Mutating a minibinder against a VVA1548 family CRISPR-associated protein

The target was a CRISPR-associated protein of the VVA1548 family from Gammaproteobacteria, or possibly one domain of it: MTVYLVSRHQGAVEWMNHMGHQYDLHLTHLDSDNKLLAGDTVVGSLPINLVADLTERGVHYLHLSLYIPEHLRGIELSAEQLSQLYAKLEPYRVQRC

The starting design was a minibinder of 63 residues: GEEVVDVEVDFRSPNALEQLLVLERAAESPFEYAYYERDQRRKARRLLRAGGPTKERFRVIKA

Computed backbone of the complex, before any changes:
């Protein structure tokens, strides 16, 4: 069972480390070469079609929500600044229907 | 109980990416949006070449 953090946002990596949320590997994106197995976990902020692919494969998904005020968008924030913002991890599944 | 939301996305729509990012309500970095926009455009092209529907429905379940 492997936990992947999938994000291009360095502040998300720093936030995970600061809050003590453990993960085994950091990826900047998912692609077909990733060896995700059923029972693995992905943490990220993915579009729902990719989450549906994870759900179908038996991979658990935790959505990382970051609530950044508009005047701070496009600015790289430190983990300390991110910890002052509202952020959370929430479990989701997505099914194509 | 579980919270369930149904979402329909037309991959040809100019709003398709925004609909796919329904879970992400806060700003993402511009680089992540650009990456997923390319993925969405590739998906739309594949669906068009196949001649099938360009809409997909998703059931989003928060456990």
């Amino acid at each position: 069972m492997t936990v992947y953090l999938v994000s291009r946002h360095q502040g998300a990596v720093e936030w995970m480390n600061h809050m003590g949320h453990q993960y085994d590997l950091h990826l900047t994106h998912l692609d077909s070469d990733n060896k995700l197995l059923a029972g693995d976990t992905v943490v990220g902020s993915l579009p729902i079609n990719l989450v549906a692919d994870l759900t179908e494969r038996g991979v658990h998904y935790l959505h990382l929500s970051l609530y950044i005020p508009e005047h701070l968008r496009g600015i790289e924030l430190s983990a300390e600044q991110l910890s002052q913002l509202y952020a959370k991890l929430e479990p989701y599944r997505v099914q194509r229907c | 109980g579980e919270e369930v939301v149904d979402v329909e996305v037309d991959f040809r729509s100019p709003n398709a990416l925004e609909q796919l990012l329904v879970l992400e309500r806060a700003a993402e970095s511009p680089f992540e949006y650009a990456y997923y926009e390319r993925d969405q455009r590739r998906k739309a092209r594949r669906l068009l070449r196949a001649g099938g529907p360009t809409k997909e429905r998703f059931r989003v379940i928060k456990a």

The binder's second strand paired with the target's C-terminal stretch, from Pro91 to Cys97. Binder residues Val7, Val22, Leu23, Phe58 and Val60 gathered around target Ile48, while the binder's second helix reached target Arg8, His29, Pro47 and Leu50.

None of these binders was made or assayed; all structures and binding effects are predictions. Each variant added mutations to the working design, meaning the best binder so far, and was compared with it.

1. Arg59Leu with Val60Ile left computed binding about level. Leu59 kept the backbone hydrogen bond to target Gln95, and the slightly larger Ile60 rested on target Ile48, Tyr92 and Val94, as valine had. The extra methyl group reached no new partner, and neither mutation was kept.

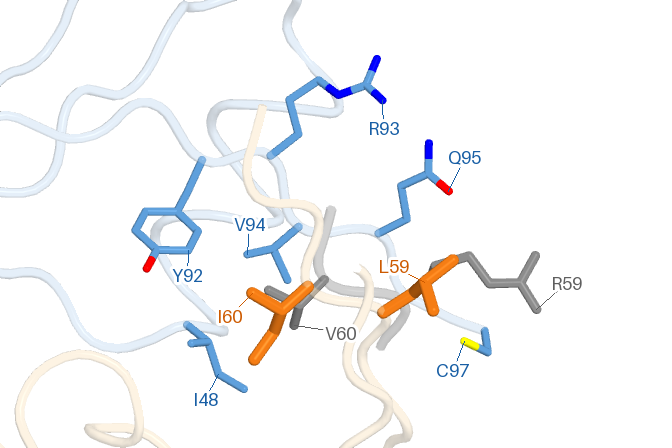
Arg59Leu and Val60Ile near target Ile48, Tyr92, Val94 and Gln95, with old side chains gray, new ones orange and target residues blue. The close-ups each come from a single predicted structure, whose polar contacts are dashed; the discussion ignores those that don't recur across predictions.

2. Asp39Asn with Arg57Leu was predicted to be tolerated, without a gain. In the second helix, Asp39 had grazed target Asn49 and Leu50, whereas the uncharged asparagine had no consistent partner. On the strand, Leu57 preserved both the backbone hydrogen bond and the packing with target Cys97.

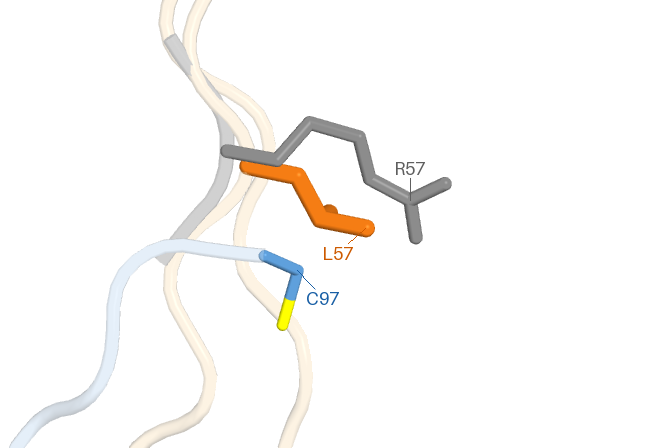
Arg57Leu beside target Cys97.

3. Arg57Ile with Arg59Ala made little difference to predicted binding. The backbone hydrogen bonds to target Cys97 and Gln95 survived the removal of two positive charges. Strands pair through main-chain atoms, which probably explains why such different side chains served.

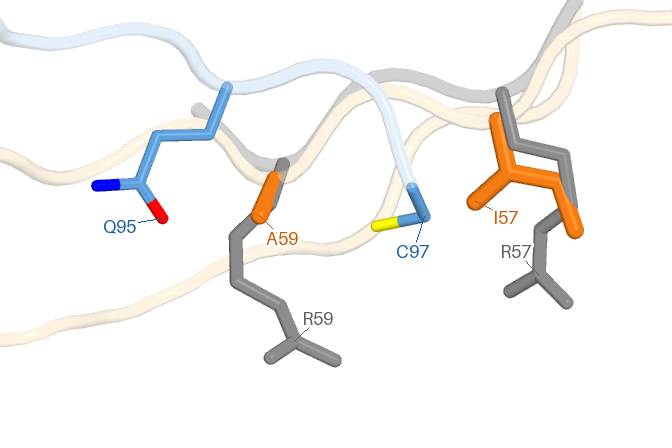
Arg57Ile and Arg59Ala alongside target Gln95 and Cys97.

4. Arg57Lys was computed to be neutral. Lysine retained the charge and the backbone bond to target Cys97 but no longer packed against that residue, suggesting that this packing contributed little.

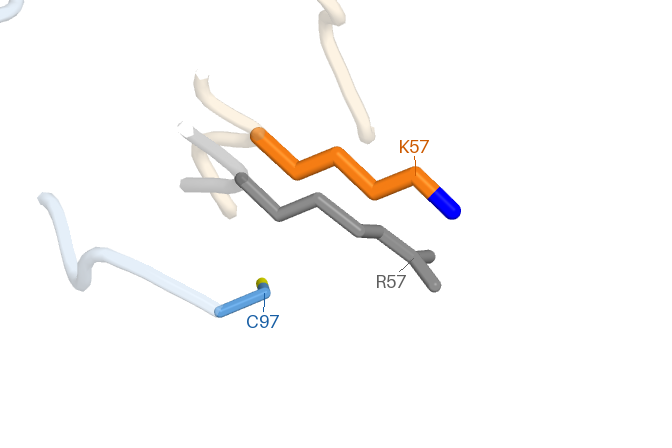
Arg57Lys next to target Cys97.

5. Leu23Lys with Glu56Asp was predicted to be damaging. Loop residue Leu23 had nestled against target Ile48, His63 and Tyr92, with a backbone hydrogen bond to His63; lysine held none of these contacts. On the strand, Asp56 lost the salt bridge to target Arg96. The binder also shifted, and its Leu20 and Leu21 lost their contacts with target Pro47, Ile48 and Asn49. A charge in a largely nonpolar patch was a plausible cause, although this variant alone could not separate the mutations.

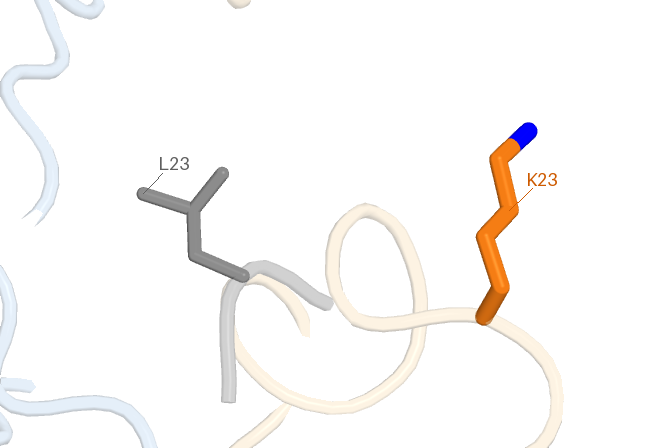
Leu23Lys, with the old binder laid onto the new pose and no target residue near enough to draw.

6. Glu56Asp alone was predicted to be tolerated. The shorter acid only brushed target Arg96 instead of forming a salt bridge, and binder Lys43 no longer sat near that arginine's like charge. This result pointed to Leu23Lys as the likely source of the previous loss.

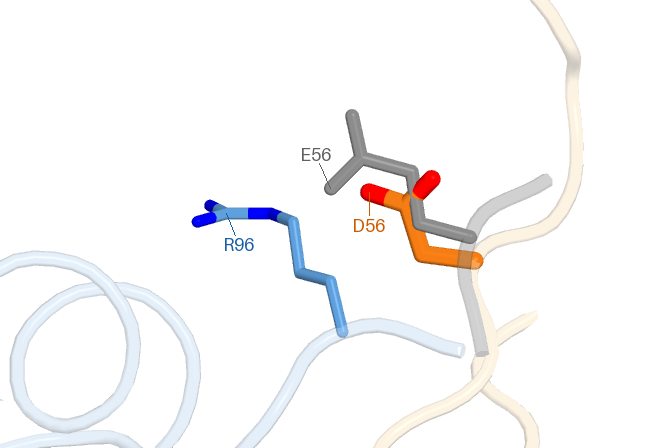
Glu56Asp near target Arg96.

7. With Glu32Gln, computed binding held steady. This second-helix residue still lay against target Arg8 but gave up its hydrogen bond to that residue's backbone. An amide of similar shape could apparently stand in for the acid.

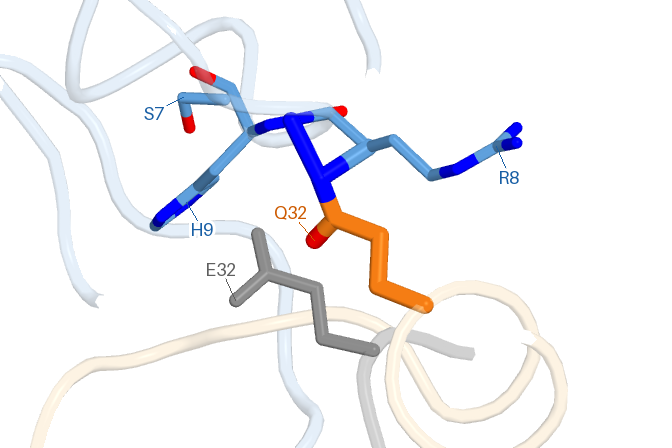
Glu32Gln beside target Ser7, Arg8 and His9.

8. Ala26Phe was expected neither to help nor to hurt. The loop alanine had only skimmed target Leu66 and Ile68, while the aromatic ring packed against both and against His9. Binder Glu32 lost its packing on target Arg8, which may have offset the added contact.

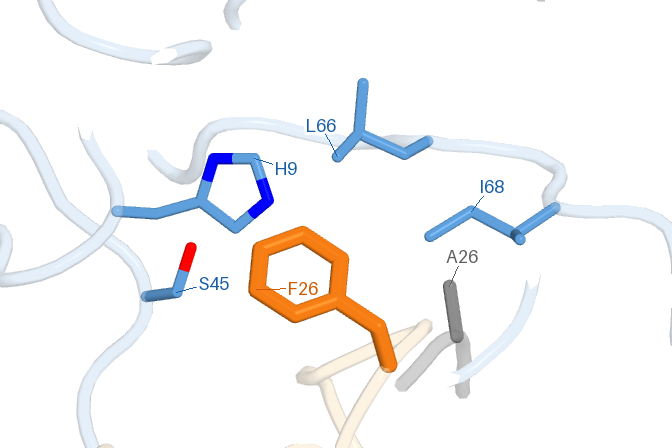
Ala26Phe among target His9, Ser45, Leu66 and Ile68, with the old binder laid onto the new pose.

9. Ile61Thr left predicted binding essentially unchanged. The smaller, polar threonine kept the backbone bond to target Arg93 but lost isoleucine's packing on Arg93 and Gln95. Elsewhere, binder Phe31 met target His9. Here too, the strand pairing seemed to matter more than the side chain.

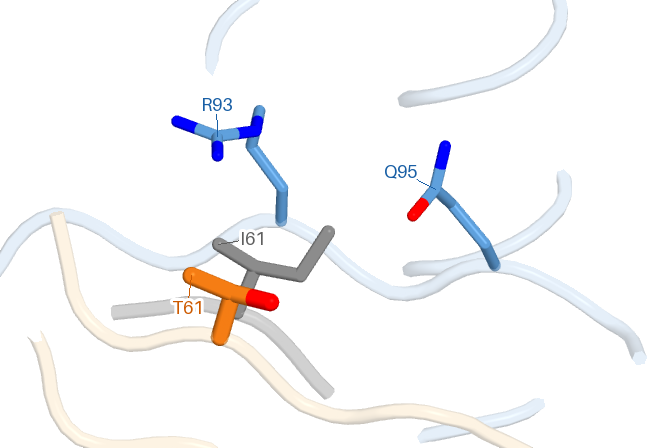
Ile61Thr alongside target Arg93 and Gln95.

10. Tyr35Ile with Arg57Trp was computed to be neutral. In the second helix, Ile35 still touched target His29 but, lacking a hydroxyl, lost the hydrogen bond to the backbone of target Leu30. Bulky Trp57 made the same contacts with target Cys97 as arginine. The starting sequence remained the working design.

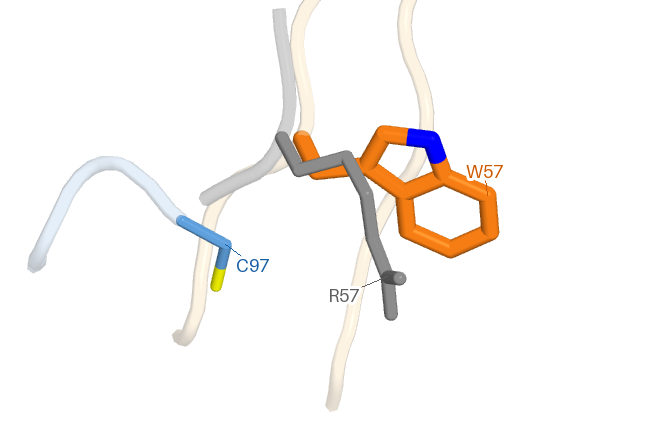
Arg57Trp beside target Cys97.

11. Phe31Glu with Ala63Gln made computed binding go up. Position 31 stayed at the fringe of target Arg8. At the binder's C-terminus, Gln63 kept alanine's backbone bond and packing with target Pro91, and its longer side chain also reached Arg93. Elsewhere, binder Ala27 gained a backbone bond to target Leu66, and binder Glu24 formed a salt bridge with target Lys88 while nearing the like charge of Glu90. Neither mutation could be credited alone, and both entered the working design.

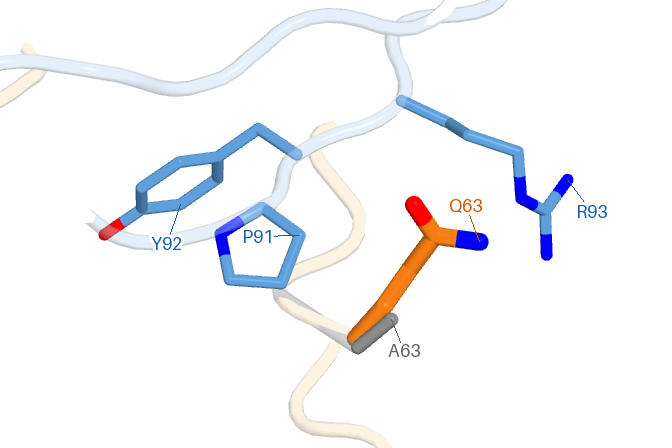
Ala63Gln with target Pro91, Tyr92 and Arg93.

12. The variant carrying Ala26Ile and Glu32His was predicted to bind worse than this new working design. Ala26 had lain against target Ser65 and Leu66, but isoleucine kept only Leu66. His32 traded glutamate's packing on target Arg8 for glancing contact with Arg8 and Ser45. Binder Glu24 also lost its bonds to target His63 and Lys88. Either mutation could have been responsible.

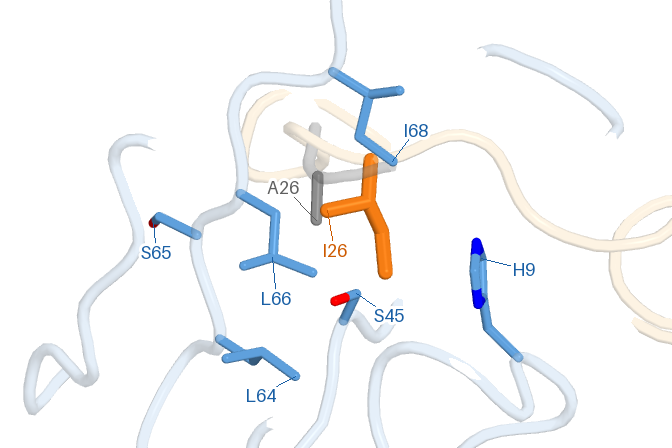
Ala26Ile near target His9, Ser65, Leu66 and Ile68.

13. Glu2Asp with Arg59Gln was predicted to be tolerated and was not carried forward. Near the binder's N-terminus, the shorter Asp2 lost the salt bridge to target Arg93, while Gln59 maintained the backbone bond to target Gln95. That salt bridge appeared dispensable, as exposed ion pairs often are.

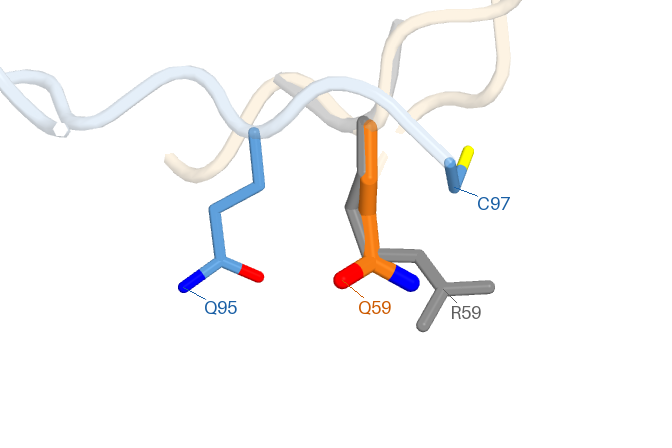
Arg59Gln alongside target Gln95 and Cys97.

14. Glu32Leu was computed to be unfavorable. Leucine kept the packing on target Arg8 and added His29, but the preceding binder loop changed partners: Ala27, Glu28 and Ser29 lost contacts with target His9, and Glu28 bonded to target Ser7 and Arg8 instead. Since glutamine had been tolerated earlier, this site may prefer a long, flexible polar side chain, whether or not it is charged.

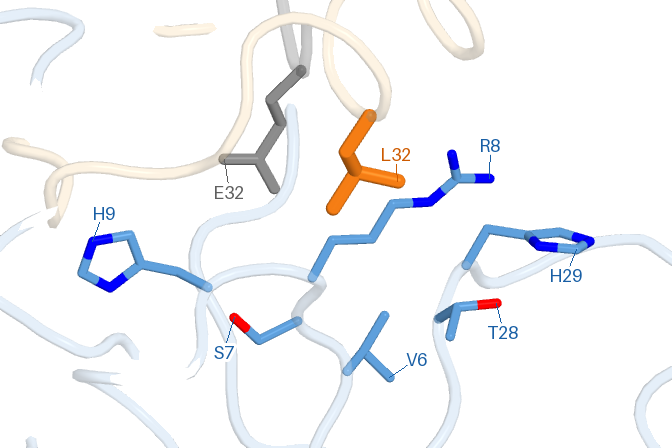
Glu32Leu among target Ser7, Arg8, His9 and His29.

15. With Asp39Leu, computed binding went up sharply. Both side chains made only marginal contact with target Leu50, and binder Glu28 lost a hydrogen bond to target His9, so the contacts did not explain the gain. Leucine may have suited the nonpolar surroundings better than a strongly hydrated acid. Asparagine had brought no gain in variant 2, suggesting that removing the charge was not enough. Leu39 joined the working design.

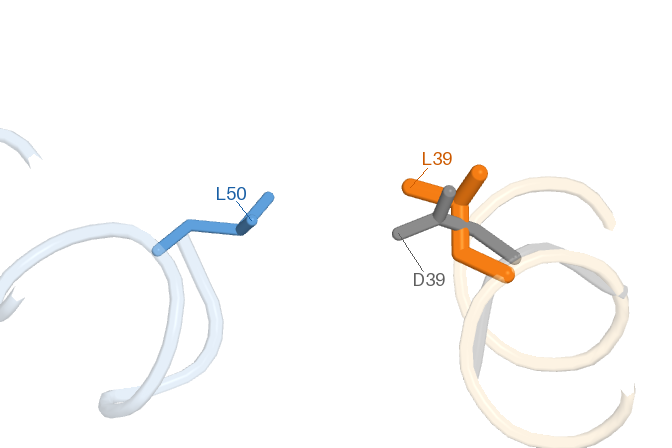
Asp39Leu near target Leu50.

16. Glu2Tyr with Ala26Thr was expected to hurt. Tyr2 lost the salt bridge to target Arg93 and found no lasting replacement. Ala26 had only lightly touched the target, whereas threonine packed against target Leu66 and Tyr67 and hydrogen-bonded to the Leu66 backbone. Meanwhile, binder Ser29 came away from target His9. Losing the salt bridge had been tolerated in variant 13, so a disturbed loop was a possible cause, but the tyrosine could not be ruled out.

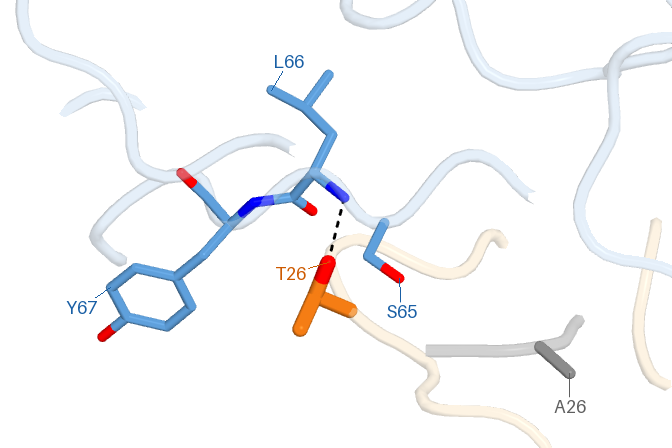
Ala26Thr beside target Ser65, Leu66 and Tyr67, with the old binder laid onto the new pose.

17. Gln63Asp made computed binding go down. Aspartate retained the contacts with target Pro91 but replaced glutamine's packing on Arg93 with a salt bridge. The ion pair may not have repaid the lost packing and the cost of partly dehydrating the acid, and Gln63 stayed.

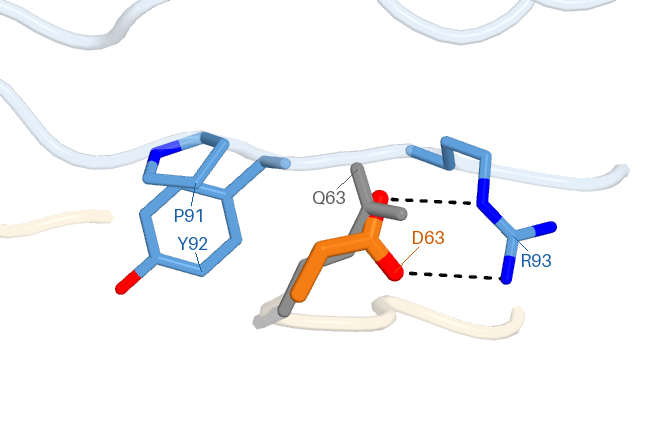
Gln63Asp with target Pro91, Tyr92 and Arg93.

The best design was variant 15, which carried Phe31Glu, Asp39Leu and Ala63Gln and was predicted, with a confidently modelled interface, to bind far better than the start: GEEVVDVEVDFRSPNALEQLLVLERAAESPEEYAYYERLQRRKARRLLRAGGPTKERFRVIKQ

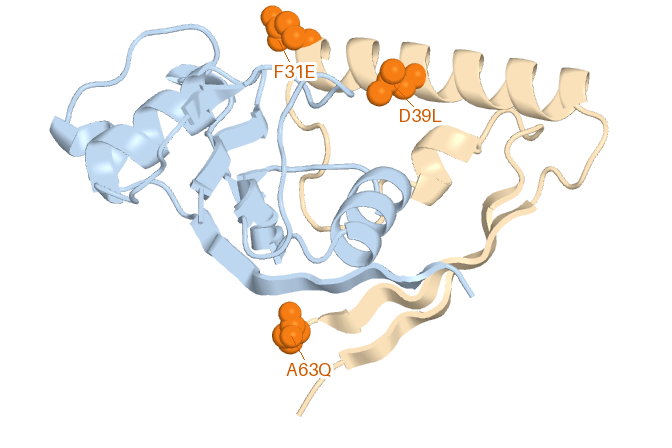
The final complex, with the target pale blue, the binder pale orange and the side chains from Phe31Glu, Asp39Leu and Ala63Gln as orange spheres.

For this target, the predictions favored a binder whose residues 57, 59, 61 and 63 paired through their backbone with target Pro91 to Cys97, and whose nonpolar Val7, Val22, Leu23, Phe58 and Val60 surrounded target Ile48. Within that cluster, only positions 23 and 60 were varied. Side chains at binder positions 57, 59 and 61 could change with little predicted effect, and the salt bridges from Glu2 and Glu56 appeared optional.

The clearest computed preference was for leucine at binder position 39, near target Leu50. The predictions also favored Gln63 together with Glu31, and glutamate or glutamine at position 32 beside target Arg8. They argued against leucine at 32, aspartate at 63 and, by inference, lysine at 23. Isoleucine or threonine at 26, histidine at 32 and tyrosine at 2 were suspect only as members of unfavorable pairs. An added contact or salt bridge did not by itself ensure better predicted binding.